# Tuning a nanobody against a four-helix bundle copper-binding protein

The starting design is a nanobody (VHH) that sits against two helices and their connecting loop on a four-helix bundle copper-binding protein from Cytophagales. All structures and binding effects described here are computed, not measured.

Target sequence: MRTQDKELIRKLADCAAACHACAVACLEEENVKKMAECIRLDLDCSSSCENAIGYVSRGSRYVNEIVKQCSVISKACEEECRKHDSDHCQACADACHACHQACEAFV

Starting nanobody: QLQLVESGGGLVQAGGSLRLSCTASGSVDVMGWFRQGPGKEREFVAYIYLDDGSTYYADSVKGRFTISRDNAKNTLYLQMNSLKSEDTAVYYCAARRLSIGYKIVWGKGTRVTVSS

Computed backbone of the complex, before any changes:
């Protein structure tokens, strides 16, 4: 596996973990309804990142399409999470930003 | 321990301009502004990433506010143009270091009042 592939996989894994943690933390907030869109995007982003790890790892002929999808979803998740002043949302936005950049550099 | 010091708040007439500054005492990776208007929850204004300079703005300020940084001075700026009464708020500087310490570091805030 190329060095570039390993770096993208690390960013994907970090993003997936941060999105899962953020979704759960949002469910524990006093006003969960305020967090609904963040939770939806966390779930979409974590699923997309986990899937992309497999495509990158096996060098799939479809890897660019999957990584482009992940780029779009991680950007949306980043923008939504960045709007919230909670620590878990800000940490998730950081991870999604790094993931988006890595996806864009890959394709 | 990371500290943020804001300045530049004040009274300004609608349509006017004001520039806020925020100096960080140590290394940061992302900086930004939130604001809290009278009787409102704190809301996002803008962020800038120090690694690539990319910026994000709340829709309510897009086109009127510009976030920028001076890396040599470790200072964040918010240029606020075409100010409206709804921009009246306490503006808080926020900063994070990526991958270390998950908490936002907040400044004490600087008051901006936009009069009609």
């Amino acid at each position: 596996m190329r060095t570039q592939d390993k770096e993208l996989i690390r960013k994907l894994a970090d993003c997936a973990a941060a999105c899962h943690a953020c979704a759960v933390a949002c469910l524990e907030e006093e006003n969960v309804k305020k967090m609904a869109e963040c939770i939806r995007l966390d779930l979409d982003c974590s699923s997309s990142c986990e899937n992309a790890i497999g495509y990158v790892s096996r060098g799939s002929r479809y890897v660019n399409e999957i990584v482009k999808q992940c780029s779009v979803i991680s950007k949306a998740c980043e923008e939504e999470c960045r709007k919230h002043d909670s620590d878990h949302c800000q940490a998730c936005a950081d991870a999604c930003h790094a993931c988006h950049q890595a996806c864009e550099a890959f394709v | 321990q990371l500290q943020l010091v804001e300045s530049g708040g004040g009274l300004v007439q609608a349509g006017g301009s004001l520039r806020l500054s925020c100096t960080a005492s140590g290394s940061v990776d992302v900086m930004g502004w939130f604001r809290q208007g009278p009787g409102k929850e704190r809301e996002f204004v803008a962020y800038i990433y120090l690694d690539d300079g990319s910026t994000y703005y709340a829709d309510s300020v897009k086109g009127r506010f510009t976030i920028s940084r001076d890396n040599a001075k470790n200072t964040l700026y918010l240029q606020m143009n075409s100010l409206k009464s709804e921009d009246t708020a306490v503006y808080y500087c926020a900063a994070r270091r990526l991958s270390i310490g998950y908490k936002i570091v907040w400044g004490k805030g600087t008051r901006v009042t936009v009069s009609s």

Numbering runs sequentially along each chain and follows no antibody scheme. In and around CDR2, the second variable loop, binder Tyr47, Tyr49, Asp52 and Tyr56 meet target Lys75, Glu78, Glu79, Arg82, His97 and Gln101. From CDR3, binder Arg96, Leu98, Lys103 and Ile104 reach target Asp85, Asp87, Gln90 and Asp94. The nanobody framework also takes part: Phe34, Arg42, Phe44 and Trp106 gather around target Lys83, His84 and Asp85, while binder Glu41 forms a salt bridge with target Lys34.

Each candidate makes replacements in the working design, the best nanobody so far, and is compared with it.

## 1. Y49F and R96Y

Binder Tyr49 hydrogen-bonds to target Glu78 and Arg82 and rests against His97. Binder Arg96 forms a salt bridge with target Asp94, touches Gln90 and lies near the similarly charged Arg82. This candidate is predicted to bind far more weakly. It has no reliable placement, perhaps because both replacements remove polar links.

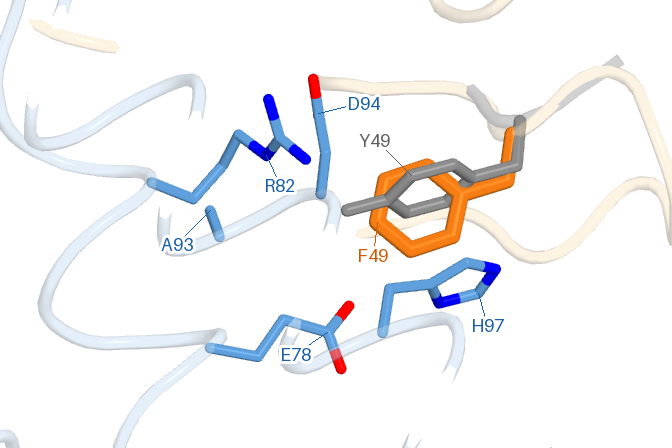
Y49F laid onto the earlier pose, with the old side chain gray, the new one orange, and target Glu78, Arg82, Ala93, Asp94 and His97 blue. Dashes in these pictures mark polar contacts in a single prediction; only those that persist from model to model count as bonds in the text.

## 2. R96M

Methionine replaces binder Arg96, the partner of target Asp94. A much weaker binder is expected, and its position is uncertain. Methionine is long but uncharged, so the salt bridge probably matters more than any repulsion from target Arg82.

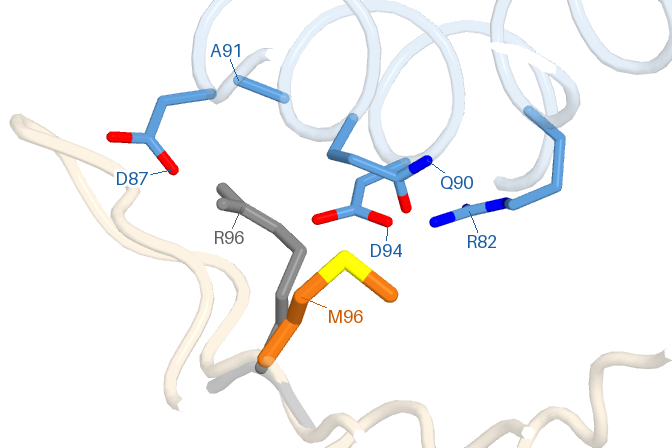
R96M laid onto the earlier pose, with target Arg82, Asp87, Gln90, Ala91 and Asp94.

## 3. Y49F and I104W

Binder Tyr49 loses the hydroxyl facing target Glu78 and Arg82. Tryptophan replaces binder Ile104, which touches target Asp85 and Gln90 and makes a backbone hydrogen bond to Asp87. Predicted binding is far weaker, with no dependable pose. Lost hydrogen bonds, added bulk or both could be responsible.

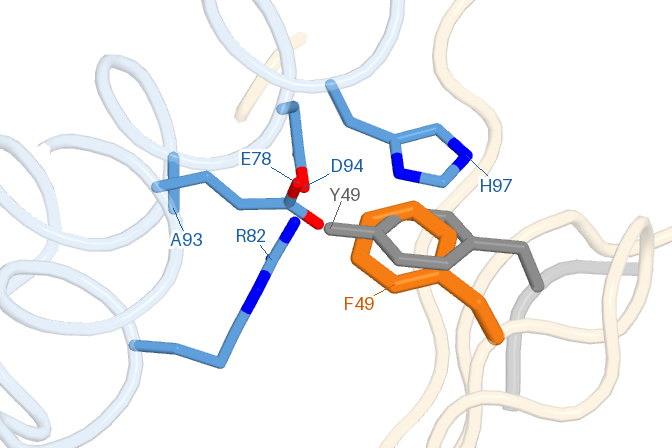
Y49F among target Glu78, Arg82, Ala93, Asp94 and His97.

## 4. Y49H and S99A

Histidine replaces binder Tyr49 beside target Glu78, Arg82 and His97. Alanine replaces Ser99, a CDR3 residue without lasting target contact. The candidate is predicted to bind more tightly and becomes the working design.

Binder His49 hydrogen-bonds to target Glu78 and His97, binder Asp51 gains a hydrogen bond to that same histidine, and Ala99 stays free. The compact polar ring plausibly supports this network, although the two replacements cannot be credited separately.

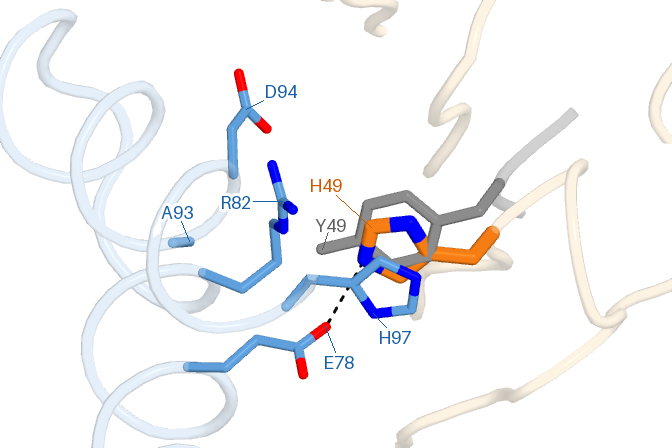
Y49H with target Glu78, Arg82, Ala93, Asp94 and His97.

## 5. S54N and Y56F

Binder Ser54, in CDR2, grazes target Lys75 and His97, while binder Tyr56 now lies against target Glu79 and Lys83. The candidate is expected to bind about as well, and the working design stays. Asn54 brushes target Lys75 and Phe56 keeps both ring contacts, suggesting that this tyrosine's hydroxyl contributes little.

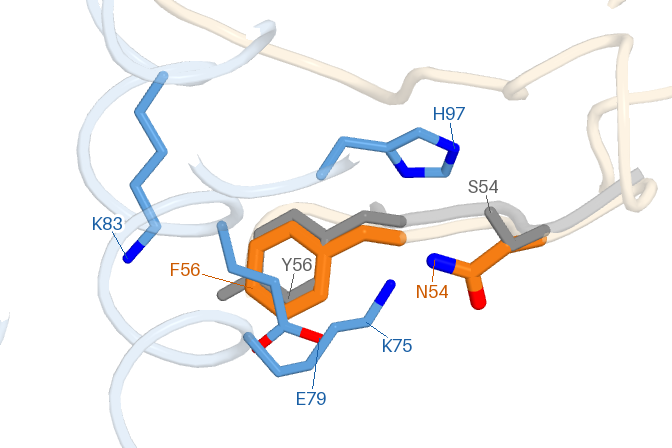
Y56F and S54N with target Lys75, Glu79, Lys83 and His97.

## 6. V30E and K103H

Binder Val30, in CDR1, touches target Arg82, and binder Lys103 leans on target Asp87. Replacing both is predicted to weaken binding greatly. No trustworthy pose emerges. Glutamate might seem a natural partner for arginine, but target Asp94 is also nearby and could repel it; the histidine may contribute too.

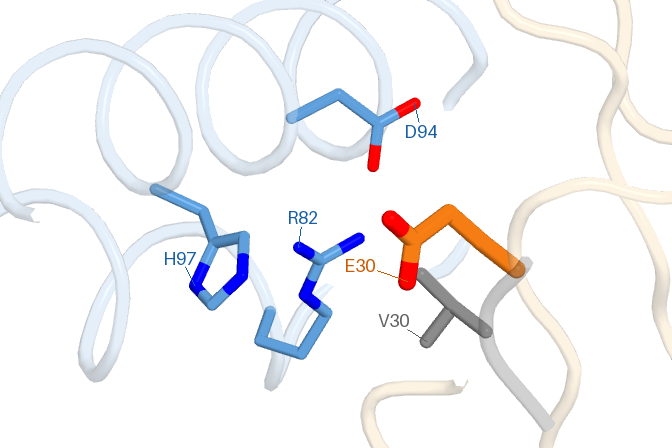
V30E near target Arg82, Asp94 and His97.

## 7. D51S and I104L

Binder Asp51 hydrogen-bonds to target His97 and Gln101, and binder Ile104 fits against target Asp85, Ser86, Asp87 and Gln90. This candidate is expected to be a far weaker binder, and it cannot be placed reliably. Serine may be too short to keep both bonds, while leucine's different branching may fit the target loop poorly.

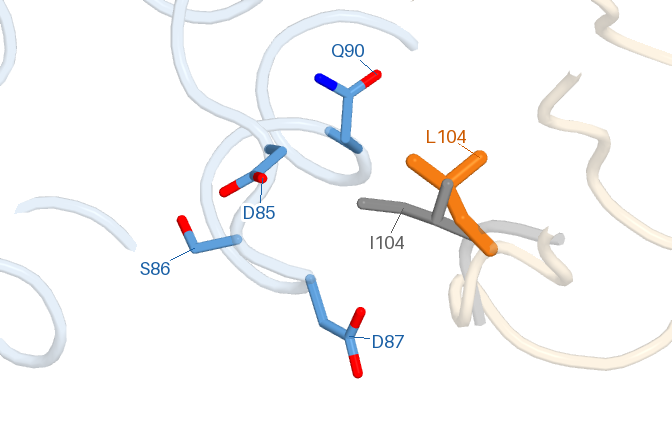
I104L beside target Asp85, Ser86, Asp87 and Gln90.

## 8. Y56K

Lysine replaces binder Tyr56, whose ring spans target Glu79 and Lys83. The candidate is predicted to bind more weakly. Lys56 gains a salt bridge with target Glu79 but loses contact with Lys83. An exposed ion pair competes with water and may be worth less than the ring's broad contact.

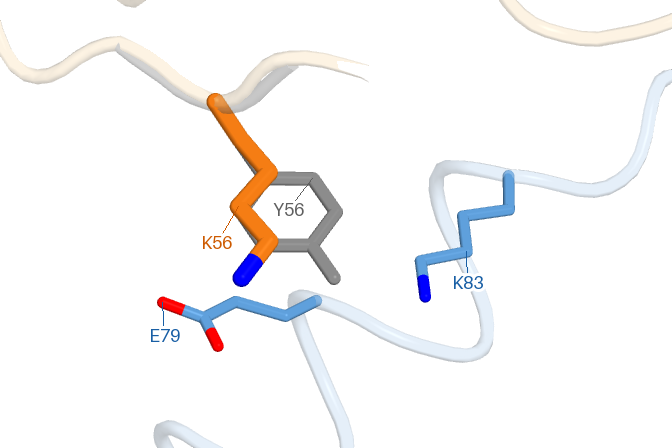
Y56K with target Glu79 and Lys83.

## 9. V30Y and I104K

Tyrosine replaces binder Val30 next to target Arg82, and lysine replaces binder Ile104 against the target's loop and Gln90. Much weaker binding is expected. The pose is too uncertain to reveal why, though both replacements put longer side chains where compact ones sat.

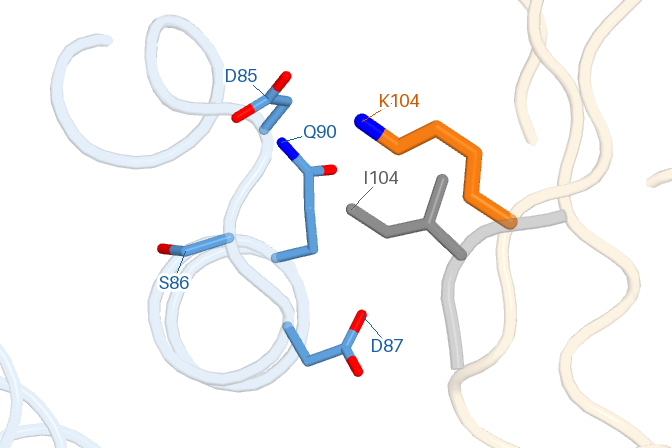
I104K near target Asp85, Ser86, Asp87 and Gln90.

## 10. D51A and R96Y

Binder Asp51 bonds to target His97 and Gln101, and binder Arg96 pairs with target Asp94 while touching Gln90. The candidate is predicted to bind far more weakly. Ala51 makes no lasting contact and Tyr96 retains only target Gln90, so the loss of polar links at both sites is the likely cause.

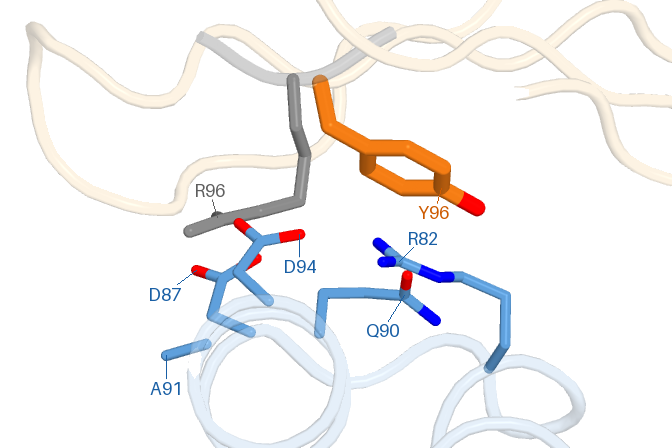
R96Y with target Arg82, Asp87, Gln90, Ala91 and Asp94.

## 11. D51L

Only binder Asp51, the partner of target His97 and Gln101, changes here. The result is expected to be a weaker binder. Leu51 does not settle against the target. Leucine resembles aspartate in shape but its side chain cannot hydrogen-bond, which points to the carboxylate as the useful feature.

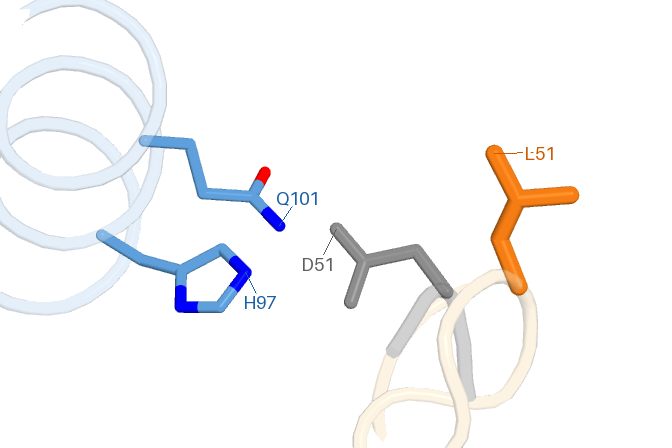
D51L beside target His97 and Gln101.

## 12. H49Y and I104V

Binder His49, bonded to target Glu78 and His97, reverts to tyrosine, and binder Ile104 loses a methyl group beside the target loop. Predicted binding is weaker.

Tyr49 hydrogen-bonds to target Glu78 and Arg82 again. Val104 keeps the backbone bond to target Asp87 and contact with Gln90, but no longer meets Asp85 or Ser86. Either the altered network or the reduced packing could explain the drop.

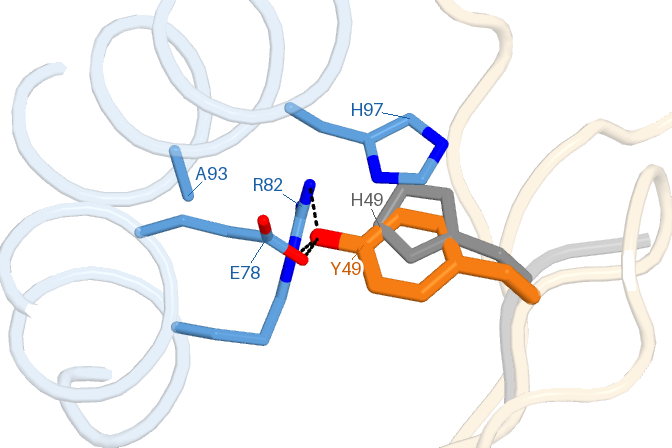
H49Y with target Glu78, Arg82, Ala93 and His97.

## 13. Y56R

Arginine takes the place of binder Tyr56 over target Glu79 and Lys83. The candidate is predicted to bind more weakly. Like lysine, Arg56 forms a salt bridge with target Glu79 and gives up Lys83. A neutral ring seems to suit these oppositely charged neighbours better than a cation that attracts one and repels the other.

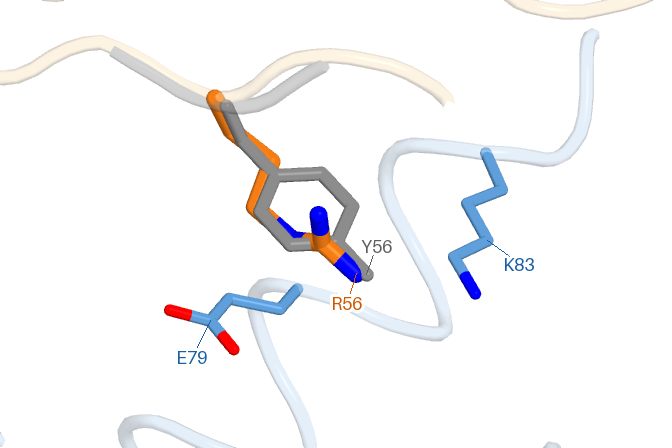
Y56R with target Glu79 and Lys83.

## 14. H49G

Glycine replaces binder His49, which hydrogen-bonds to target Glu78 and His97. A far weaker binder is expected, with no well-defined pose. Removing the side chain probably leaves a gap in the interface and may also loosen CDR2.

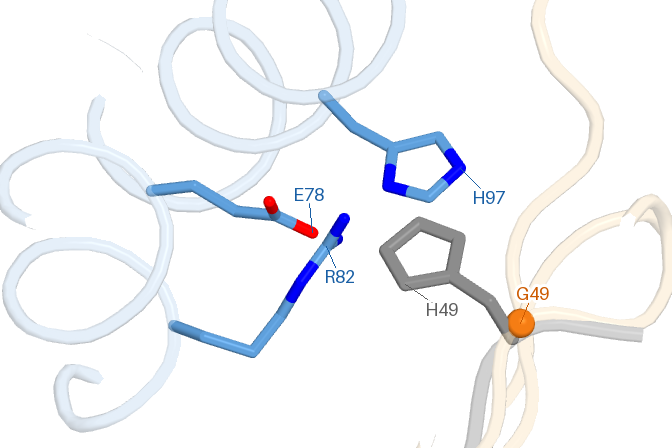
H49G near target Glu78, Arg82 and His97.

## 15. Y47F

Binder Tyr47, at the edge of CDR2, rests on target Arg82. With phenylalanine there, the nanobody is predicted to bind more weakly. The ring still meets the same arginine, so the contacts do not explain the preference for a hydroxyl.

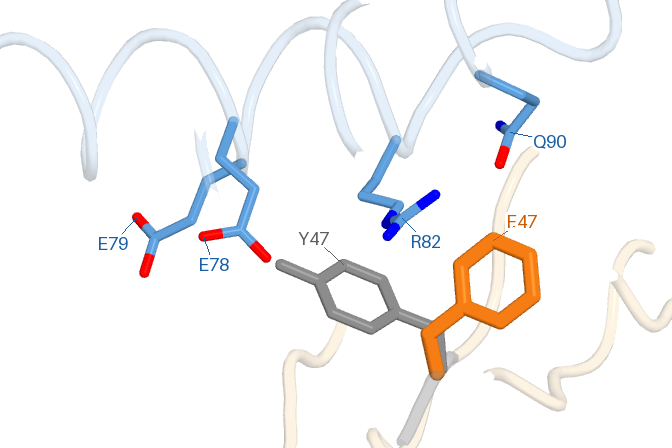
Y47F with target Glu78, Glu79, Arg82 and Gln90.

## 16. H49Y and L98F

Tyrosine again replaces binder His49 between target Glu78 and His97, while phenylalanine replaces Leu98, a CDR3 residue touching target Asp94. This candidate is expected to be a stronger binder and becomes the working design, retaining S99A.

Tyr49 bonds to target Glu78 and Arg82 and touches His97, and Phe98 covers both target Asp94 and His97. Because tyrosine makes the same contacts in candidate 12, the wider reach of Phe98 is a plausible explanation, though L98F is not tested alone.

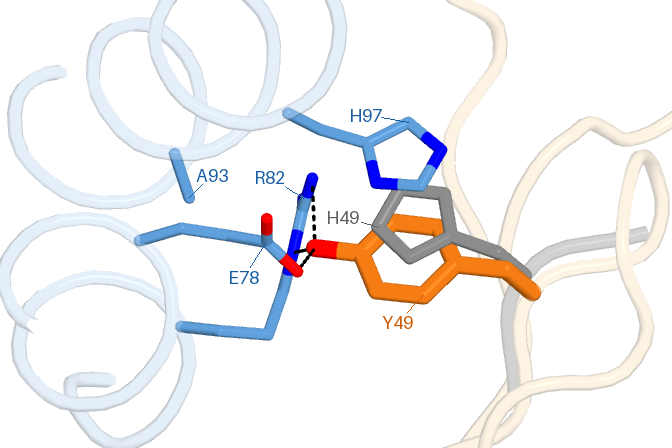
H49Y among target Glu78, Arg82, Ala93 and His97.

## 17. I104T

Binder Ile104 now touches target Gln90 and keeps its backbone bond to Asp87. With threonine, the candidate is predicted to bind more tightly, and the replacement is carried forward.

Thr104 gives up target Gln90 but adds a hydrogen bond to Asp87 alongside the backbone one, and binder Arg96 gains a salt bridge to that aspartate. Threonine branches as isoleucine does while offering a hydroxyl, which likely suits this acidic patch.

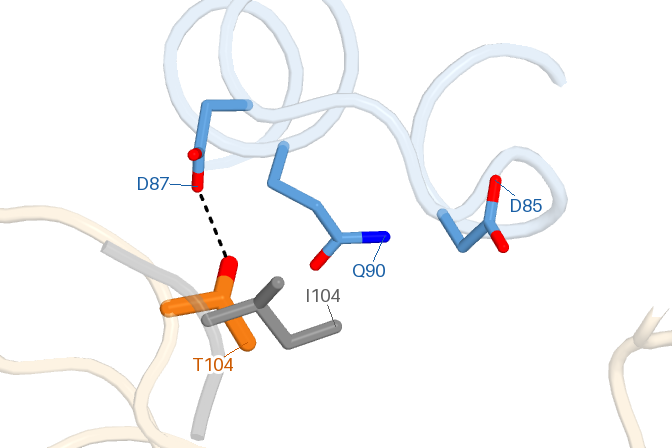
I104T with target Asp85, Asp87 and Gln90.

## 18. I100S and K103E

In CDR3, Ile100 has no persistent target contact, while Lys103 lies against target Asp87. Predicted binding is essentially unchanged, and neither replacement is kept. Ser100 remains free and Glu103 only skims target Asp87. Tolerance of a charge reversal suggests that the lysine's charge matters little here.

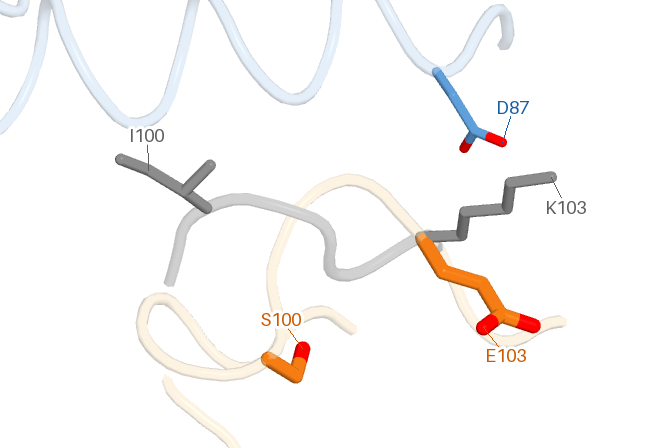
K103E and I100S with target Asp87.

## 19. S54Y and T104R

Binder Ser54 now makes no regular target contact, and binder Thr104 hydrogen-bonds to target Asp87. This candidate is expected to be a much weaker binder.

New contacts are plentiful: Tyr54 meets target Lys75 and Glu79, Arg104 bonds to target His84, Asp85 and Gln90, and binder Tyr47 and Lys103 gain links to target Glu78 and Asp87, respectively. However, binder Phe34 leaves target His84 and Asp85, and binder positions 96 and 104 lose their bonds to target Asp87. The larger side chains may disrupt an arrangement worth more than their additions.

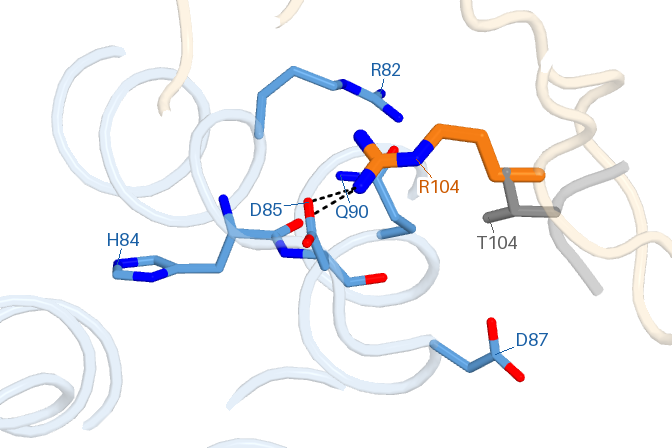
T104R with target Arg82, His84, Asp85, Asp87 and Gln90.

## The resulting design and what the target wants

The best design overall is candidate 17: QLQLVESGGGLVQAGGSLRLSCTASGSVDVMGWFRQGPGKEREFVAYIYLDDGSTYYADSVKGRFTISRDNAKNTLYLQMNSLKSEDTAVYYCAARRFAIGYKTVWGKGTRVTVSS

It carries L98F, S99A and I104T, with position 49 back at tyrosine. It is predicted to bind far more tightly than the starting nanobody, through a confidently modelled interface.

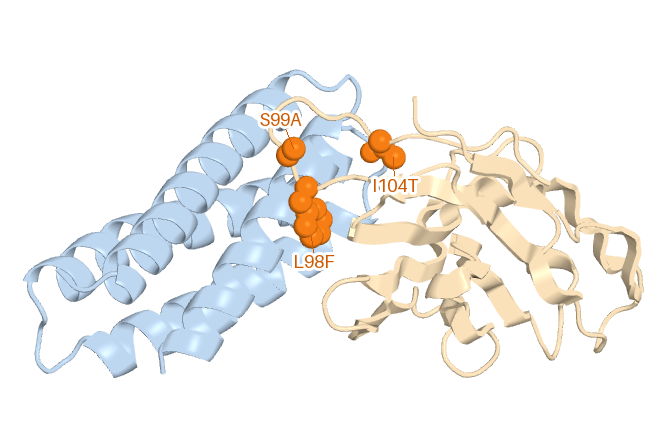
The final complex, with the target pale blue, the binder pale orange and side chains that differ from the start as orange spheres.

Along the helices, the predictions favor rings combined with well-placed polar groups. Binder position 49 suits a hydrogen-bonding ring facing target Glu78: histidine, or tyrosine together with Phe98. Binder Asp51 supplies bonds to target His97 and Gln101. The binder also fares better with tyrosine than phenylalanine at 47, while either ring appears acceptable at 56.

Near the target loop, the predictions favor binder Arg96, bridging target Asp87 and Asp94, and a small, polar threonine at 104. Framework Phe34, Arg42, Phe44 and Trp106 hold the adjoining surface, although their replacement is untested. Binder positions 99 and 100 make no lasting contact.

The predictions argue against removing the charge at binder positions 51 or 96, placing glycine at 49, or putting a cation at 56. Larger residues at 30 and 104 also look unfavorable, though that evidence comes only from paired replacements. On this charged surface, a new salt bridge is expected to help only when the surrounding fit survives.